An acidic protein with hydrophobic side chains scattered among its charges poses an awkward problem: a binder has to cover the greasy patches without stranding nearby carboxylates away from water. The target here, a DUF1292 domain-containing protein from Bacillota, presents such a surface across helix, strands and loops.

Target sequence: MDKIKFTFEETGENVVFCVLGNTQVNEVAYILVVDENEIEDEDMTAYILKATEADDMDIIYEIVDNDEELSVVVPILEKFLDDFEIEL

The binder is a nanobody, starting from: QLQLQESGPGLVKPSETLSLTCTVSGGSILPNLVYWGWIRQPPGKGLEWIGHILGRTIPKYNPSLENRVTISVDTSKNQFSLKLSSVTAADTAVYYCARWPFVSKRIQHRGQGTLVTVSS

Modelled complex:
Amino acid sequence: MDKIKFTFEETGENVVFCVLGNTQVNEVAYILVVDENEIEDEDMTAYILKATEADDMDIIYEIVDNDEELSVVVPILEKFLDDFEIEL
Amino acid sequence: QLQLQESGPGLVKPSETLSLTCTVSGGSILPNLVYWGWIRQPPGKGLEWIGHILGRTIPKYNPSLENRVTISVDTSKNQFSLKLSSVTAADTAVYYCARWPFVSKRIQHRGQGTLVTVSS
Repeated sequence: MDKIKFTFEETGENVVFCVLGNTQVNEVAYILVVDENEIEDEDMTAYILKATEADDMDIIYEIVDNDEELSVVVPILEKFLDDFEIEL
Repeated sequence: QLQLQESGPGLVKPSETLSLTCTVSGGSILPNLVYWGWIRQPPGKGLEWIGHILGRTIPKYNPSLENRVTISVDTSKNQFSLKLSSVTAADTAVYYCARWPFVSKRIQHRGQGTLVTVSS
């Protein structure tokens, strides 16, 4: 399972994300991730990250929180999740 | 603790619009990758998914209802709502609001339910 290390800017907290899916829109890479420690939890928190290239070919990940951007990428990334009906 | 509470009229006349509000307390409606939605149970029948909205902007509706349903979010009141237009007696049911995470699609929180009767 693909994993990335991430640091929350607000808190300095380090987390390891598992990658559930990815896409590219207008040459911007987006990934759907969950905290590896939550992968078995019913209440797991998901994030969408976008990748930007920094100097020296480093990749910087930022959490996508813009409603317009989310409305474009979420429908695409949803396809990486199981396609079953909501359990009632 | 997160709690969901339905509110709205319990009696609606045929051809009018059913309008319900879900008030979220003990937590915020602002998280983006969470579904907020509505289910119902008609008398003597099983639960039926009506629809949901992902975060604040991305709705999805049961195809059997989709031309009559609107779900919206009011972040300033920490609420989301259901409007179901052109109701008939078949829309009589107990209506529940619900929340579930994006990745599991299993309802984590559900309100107590409110009976809506469609009658003249």

Each round makes one swap in the parent sequence, meaning the best design so far. Numbering is sequential along each chain and follows no antibody scheme. Nothing here is measured in a lab: the structures and the effect of every swap are computed predictions.

## Round 1: S104Y

What does S104Y, a large ring in the binder's CDR3 loop, do?

Result: Computed binding goes down. Ser104 only grazes target Glu42, and the tyrosine variant cannot be placed reliably. The ring may be hard to accommodate beside this target loop.

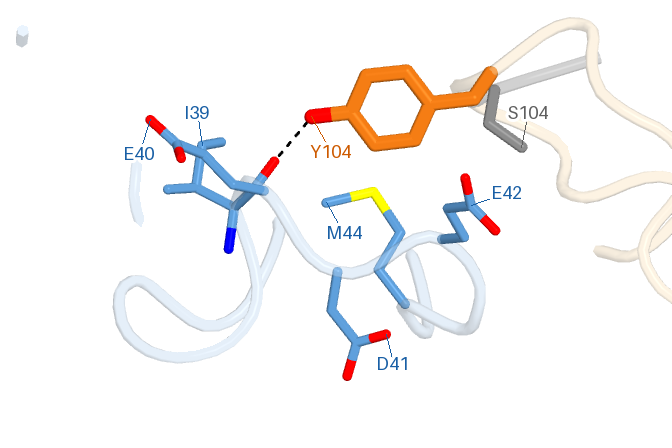
S104Y, with the old side chain in gray, the new in orange, and target residues including Glu42 and Met44 in blue. Here and below, any dashes link polar atoms that lie close in one sampled model; the text follows the consensus of the predictions, so the two can differ.

## Round 2: N32H

How does histidine fare in CDR1, with N32H?

Result: Predicted affinity is about the same, so Asn32 stays. Asparagine hydrogen-bonds to target Asp65 and rests against Leu70. Histidine touches both, bonding to the Asp65 backbone and also to target Asp67. An extra hydrogen bond may earn little when it replaces one to water.

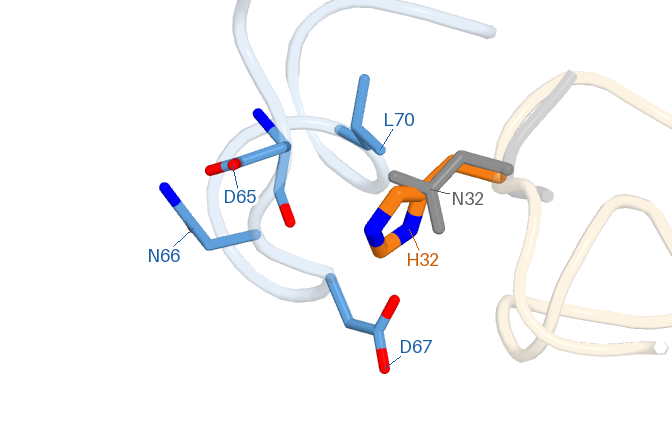
N32H beside target Asp65, Asp67 and Leu70.

## Round 3: R56K

Does it matter which cation CDR2 carries, as in R56K?

Result: Computed binding holds level, and Arg56 is retained. Either residue forms a salt bridge with target Asp67, suggesting that charge matters more than shape here. Elsewhere, binder Lys105 gains a bridge to target Asp82 and binder Trp100 meets target Phe84, while binder Asn32 loses its hydrogen bond.

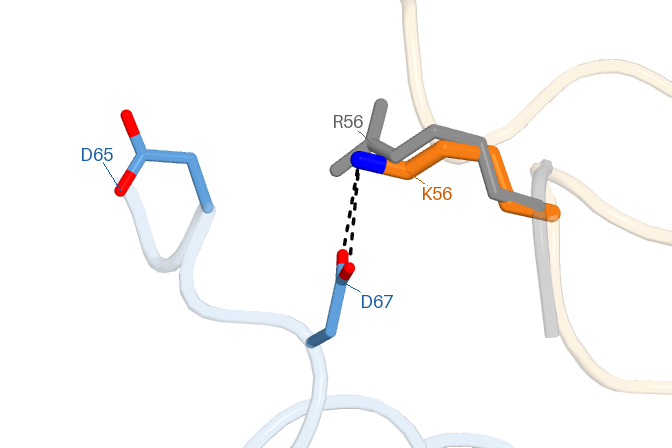
R56K with target Asp65 and Asp67.

## Round 4: S104K

What happens when S104K puts a positive charge near an acidic target loop?

Result: Predicted affinity is essentially unchanged, and serine stays. Where serine skims target Glu42, lysine brushes the stretch from Ile39 to Glu42, plus Met44. It forms no salt bridge, so mere proximity to acids seems insufficient.

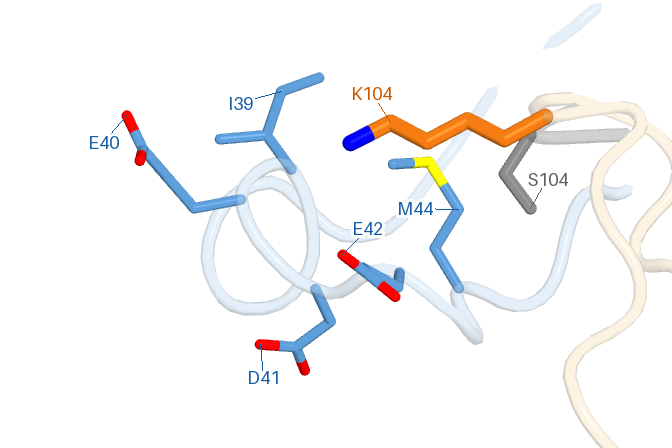
S104K alongside target Ile39 through Glu42, and Met44.

## Round 5: I58G

What follows when I58G removes a CDR2 side chain?

Result: The variant is predicted to bind more weakly. Ile58 lies against Ser71 and Val74 on the target helix, whereas glycine leaves the binding geometry uncertain. Lost packing and a floppier backbone could both contribute.

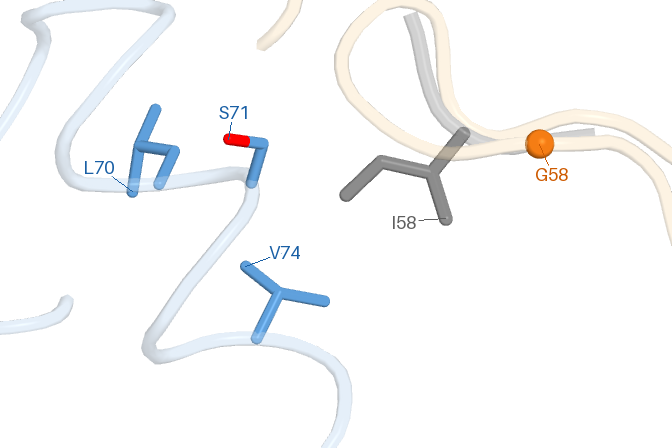
I58G facing target Leu70, Ser71 and Val74.

## Round 6: R106P

How does CDR3 respond to the proline of R106P?

Result: Predicted affinity is lower. Arg106 pairs with target Glu87, and no dependable arrangement emerges for proline. The swap removes a charge and a backbone NH while restricting the loop, and these effects cannot be separated.

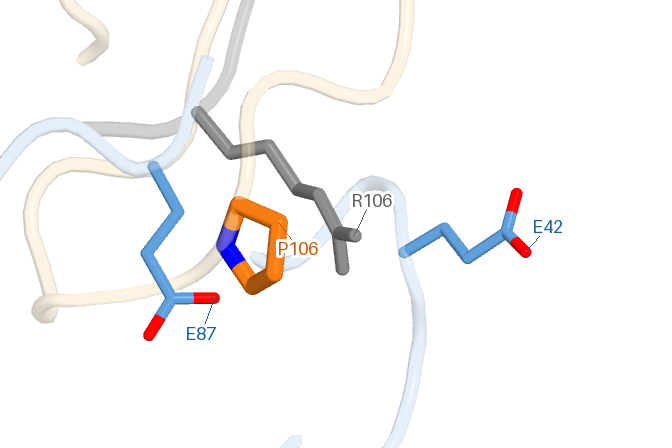
R106P with target Glu42 and Glu87.

## Round 7: Q108T

What comes of Q108T, a shorter polar residue late in CDR3?

Result: Computed binding goes up, and Thr108 enters the parent sequence. Glutamine touches target Glu42 and hydrogen-bonds to its backbone; threonine sits against target Asp43 instead. Binder Tyr35 and Trp100 also gain contact with target Phe84, while binder Asn32 loses its bond to target Asp65. The benefit may come from how the wider interface settles.

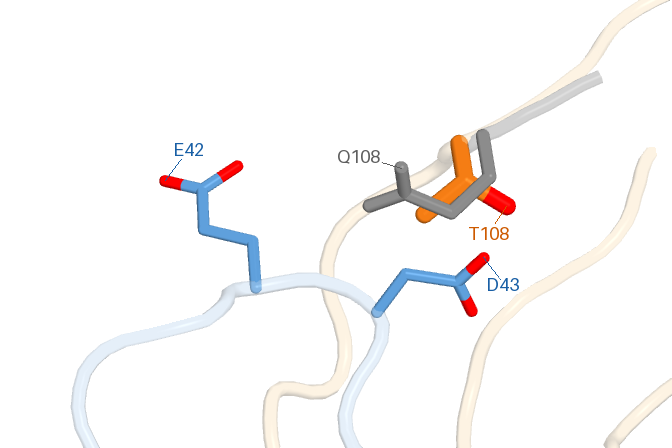
Q108T next to target Glu42 and Asp43.

## Round 8: L54F

How does an aromatic ring compare with leucine in the CDR2 swap L54F?

Result: This design is predicted to bind more weakly. Both side chains meet target Val74, but with phenylalanine, binder Asn32 loses touch with target Leu70. The broader ring may fit the helix surface less well.

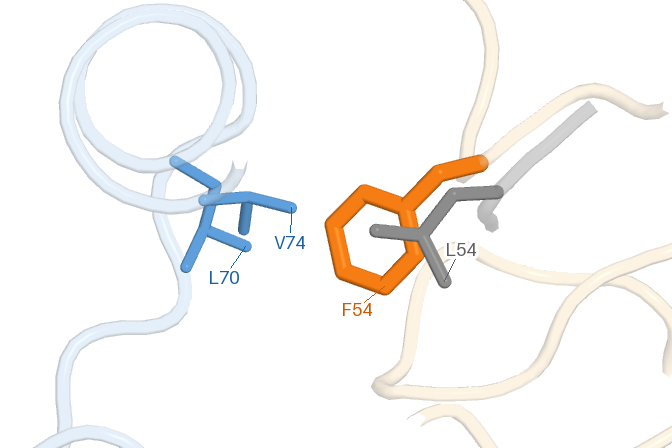
L54F near target Leu70 and Val74.

## Round 9: K105G

What if K105G trims a CDR3 lysine to glycine?

Result: Computed binding drops. In the parent sequence, Lys105 forms a salt bridge with target Glu78, lies along Leu81 through Phe84, and pairs backbone to backbone with Glu85. Glycine has only a backbone hydrogen bond, now to target Glu87. Lysine probably contributes through both its charge and its long hydrocarbon stem.

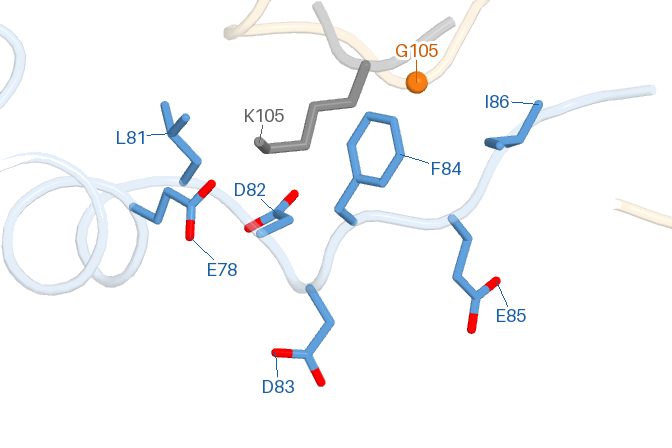
K105G with target Glu78 and Leu81 through Ile86.

## Round 10: I107L

Does moving a side-chain branch, as I107L does in CDR3, make a difference?

Result: Predicted affinity is higher, so Leu107 is carried forward with Thr108. Isoleucine contacts target Ile86, while leucine lies against Glu87 and makes a backbone hydrogen bond to it. Binder Tyr35 and His52 shift from target Phe84 to Ile86, binder Trp100 also leaves Phe84, and binder Trp49 reaches target Leu88. The target's tail appears to find a better seat on the nanobody.

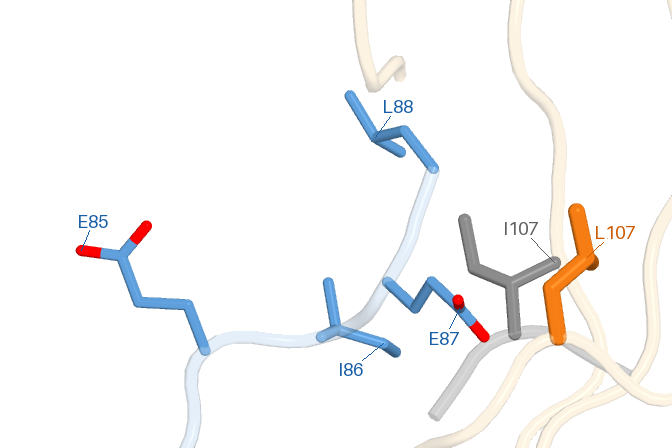
I107L beside target Glu85, Ile86, Glu87 and Leu88.

## Round 11: F102N

What is the effect of F102N, which trades a CDR3 ring for a small amide?

Result: Computed binding falls sharply. Phe102 nestles among target Leu32, Val74, Glu78 and Leu81, spanning strand and helix. The asparagine variant has no trustworthy placement. A short polar group presumably cannot fill this largely hydrophobic space.

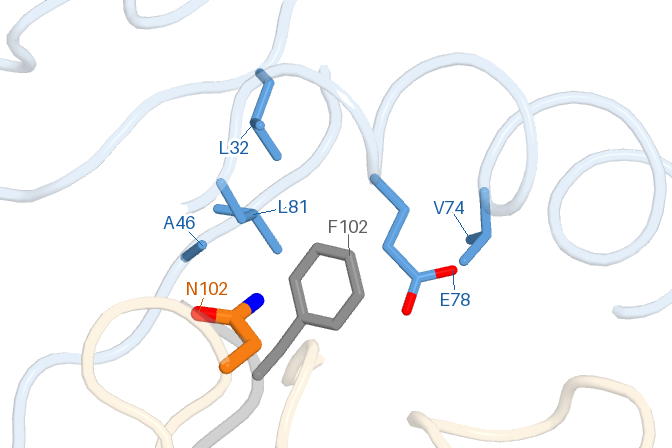
F102N among target Leu32, Ala46, Val74, Glu78 and Leu81.

## Round 12: L54N

How does a polar residue fare against the target helix, with L54N?

Result: Predicted affinity is much lower. Leucine's packing against target Val74 gives way to a hydrogen bond with Glu78. Despite some new contacts elsewhere, binder Lys105 loses its salt bridge to that same glutamate, and binder Asn32 leaves target Leu70. The new bond looks like poor compensation.

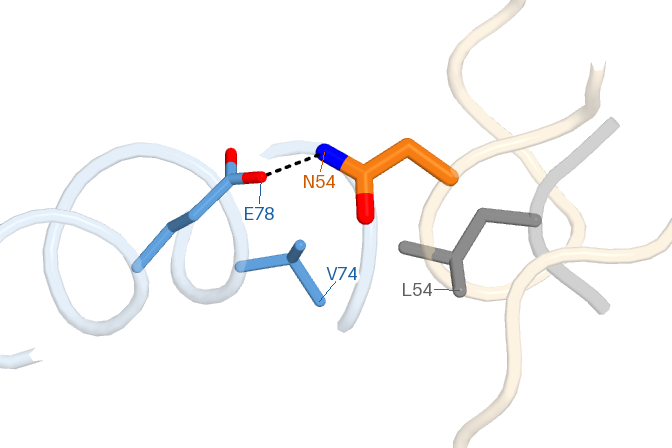
L54N with target Val74 and Glu78.

## Round 13: S104T

What does one added methyl group do in S104T?

Result: The nanobody is predicted to bind more tightly, and Thr104 joins the parent sequence. By now Ser104 touches target Glu42 and hydrogen-bonds to its backbone. Threonine preserves both interactions and also reaches target Met44, although binder Ile39 loses contact with target Leu88. A compact hydroxyl-bearing residue seems to suit this spot better than tyrosine or lysine, though those swaps use an earlier parent sequence.

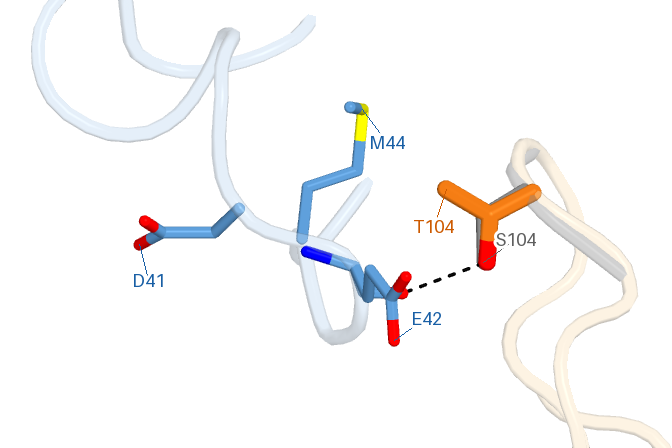
S104T beside target Asp41, Glu42 and Met44.

## Round 14: L54Y

What about L54Y, which offers both a ring and a hydroxyl?

Result: Computed binding goes down steeply. Tyrosine touches target Val74 as leucine does. Binder Asn32 loses target Leu70, while binder Arg56 and Lys105 pick up contacts. These shifts hardly explain so large a fall, though bulk and a poorly satisfied hydroxyl might.

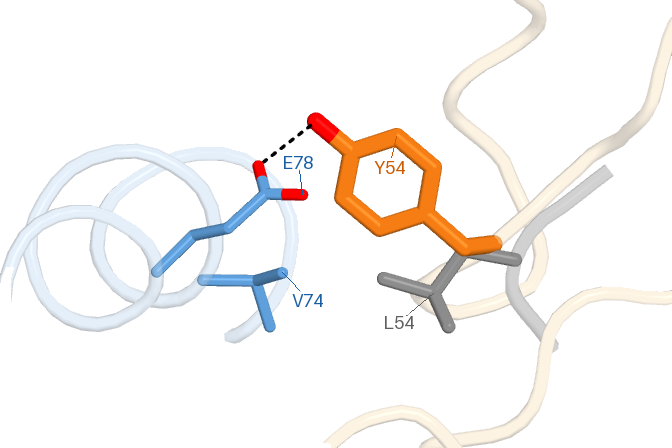
L54Y facing target Val74 and Glu78.

## Round 15: R56F

What happens when R56F puts a neutral ring opposite target Asp67?

Result: Predicted affinity is lower. Arginine's salt bridge dwindles to a glancing touch, and a new contact between binder Ile58 and target Leu70 does not make up for it. Since lysine is tolerated here, positive charge is the likely requirement.

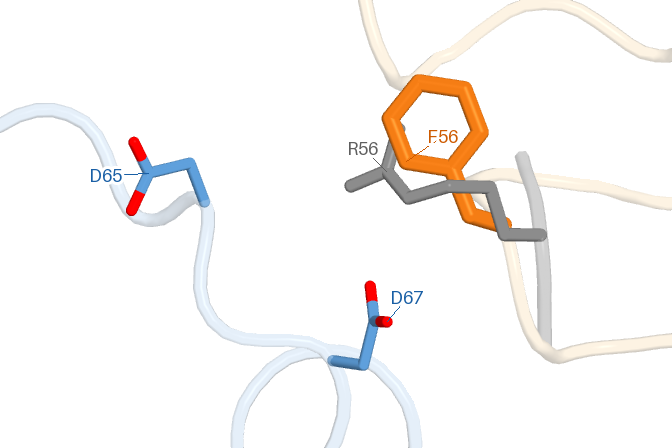
R56F near target Asp65 and Asp67.

## Round 16: W100Q

How does glutamine compare with tryptophan in the CDR3 swap W100Q?

Result: The variant is predicted to bind far more weakly. Both residues touch target Ile86 and hydrogen-bond to the Glu87 backbone. However, binder Lys105 and Leu107 lose their backbone bonds to target Glu87, and the CDR1 contacts rearrange. The large indole may brace CDR3 so that its neighbors can hold the target's tail.

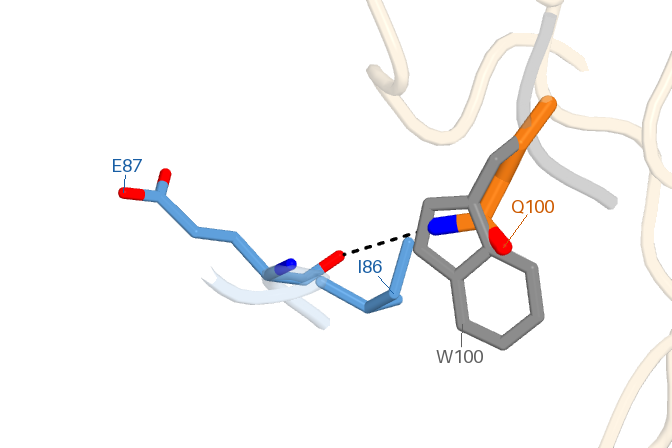
W100Q with target Ile86 and Glu87.

## Round 17: R99N

What does R99N, a shorter and uncharged residue in CDR3, change?

Result: Computed binding declines. Arg99 forms a salt bridge with target Asp43, whereas asparagine finds no lasting partner, probably lacking both reach and charge. Binder Asn32 also slips off target Leu70.

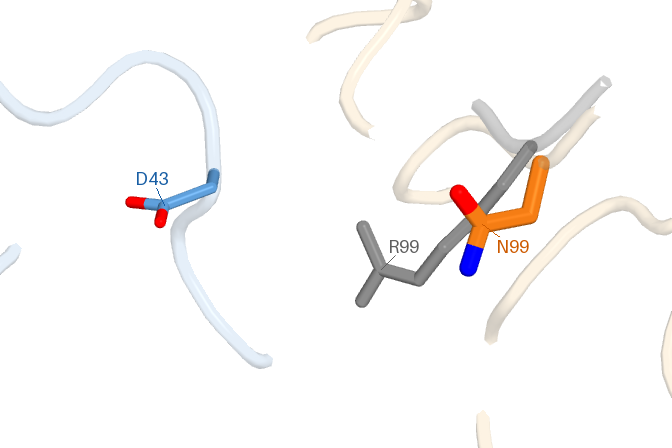
R99N and target Asp43.

## Round 18: L54F

How does L54F behave now that the parent sequence includes Leu107 and Thr104?

Result: Predicted affinity is again lower, and leucine stays. Both residues contact target Val74, and no other contact change accounts for the result. Taken together, the swaps here suggest a preference for a medium-sized aliphatic side chain.

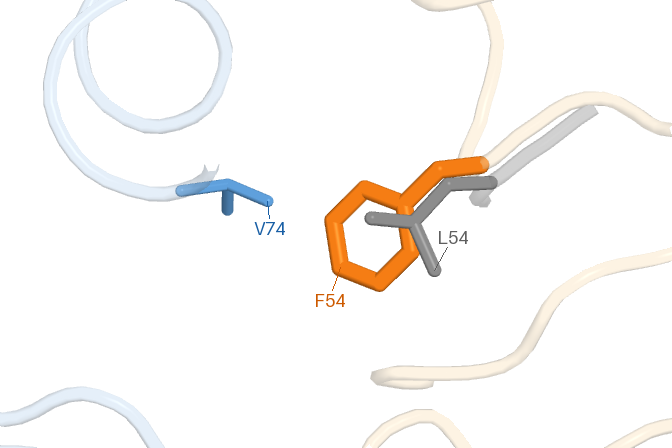
L54F against target Val74.

## What this target wants

The best design combines S104T, I107L and Q108T. Its computed binding is far better than that of the start, and its modelled interface is moderately confident.

Final sequence: QLQLQESGPGLVKPSETLSLTCTVSGGSILPNLVYWGWIRQPPGKGLEWIGHILGRTIPKYNPSLENRVTISVDTSKNQFSLKLSSVTAADTAVYYCARWPFVTKRLTHRGQGTLVTVSS

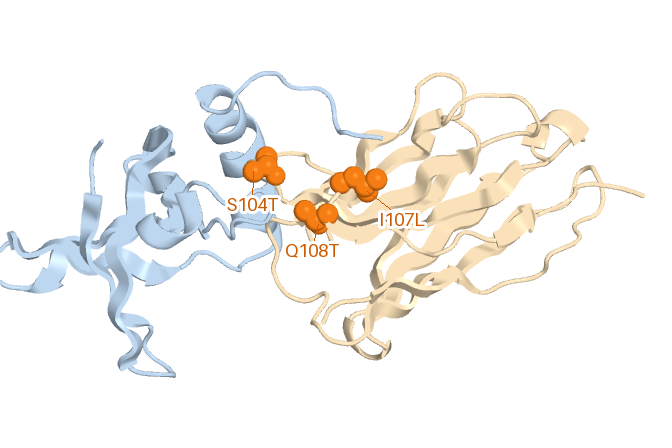
The final complex, with the target in pale blue, the binder in pale orange, and side chains that differ from the start as orange spheres.

The predictions favor hydrophobic cover around target Val74, supplied by an aromatic Phe102 and aliphatic Leu54 and Ile58 on the binder. Around that patch, they favor positive charges with definite partners: binder Arg56 (or lysine) with target Asp67, binder Arg99 with target Asp43, and binder Lys105 with target Glu78.

Along the target's tail, from Ile86 to Leu88, the preferred binder has a bulky Trp100 and a Leu107, with backbone hydrogen bonds to target Glu87. Beside the target loop from Glu42 to Met44, compact threonines do best at binder positions 104 and 108.

The same predictions argue against rings or asparagine at binder position 54, amides at 99, 100 or 102, glycine at 58 or 105, phenylalanine at 56, tyrosine at 104 and proline at 106. They favor keeping the hydrophobic anchors and paired charges while making small adjustments to side-chain shape in CDR3.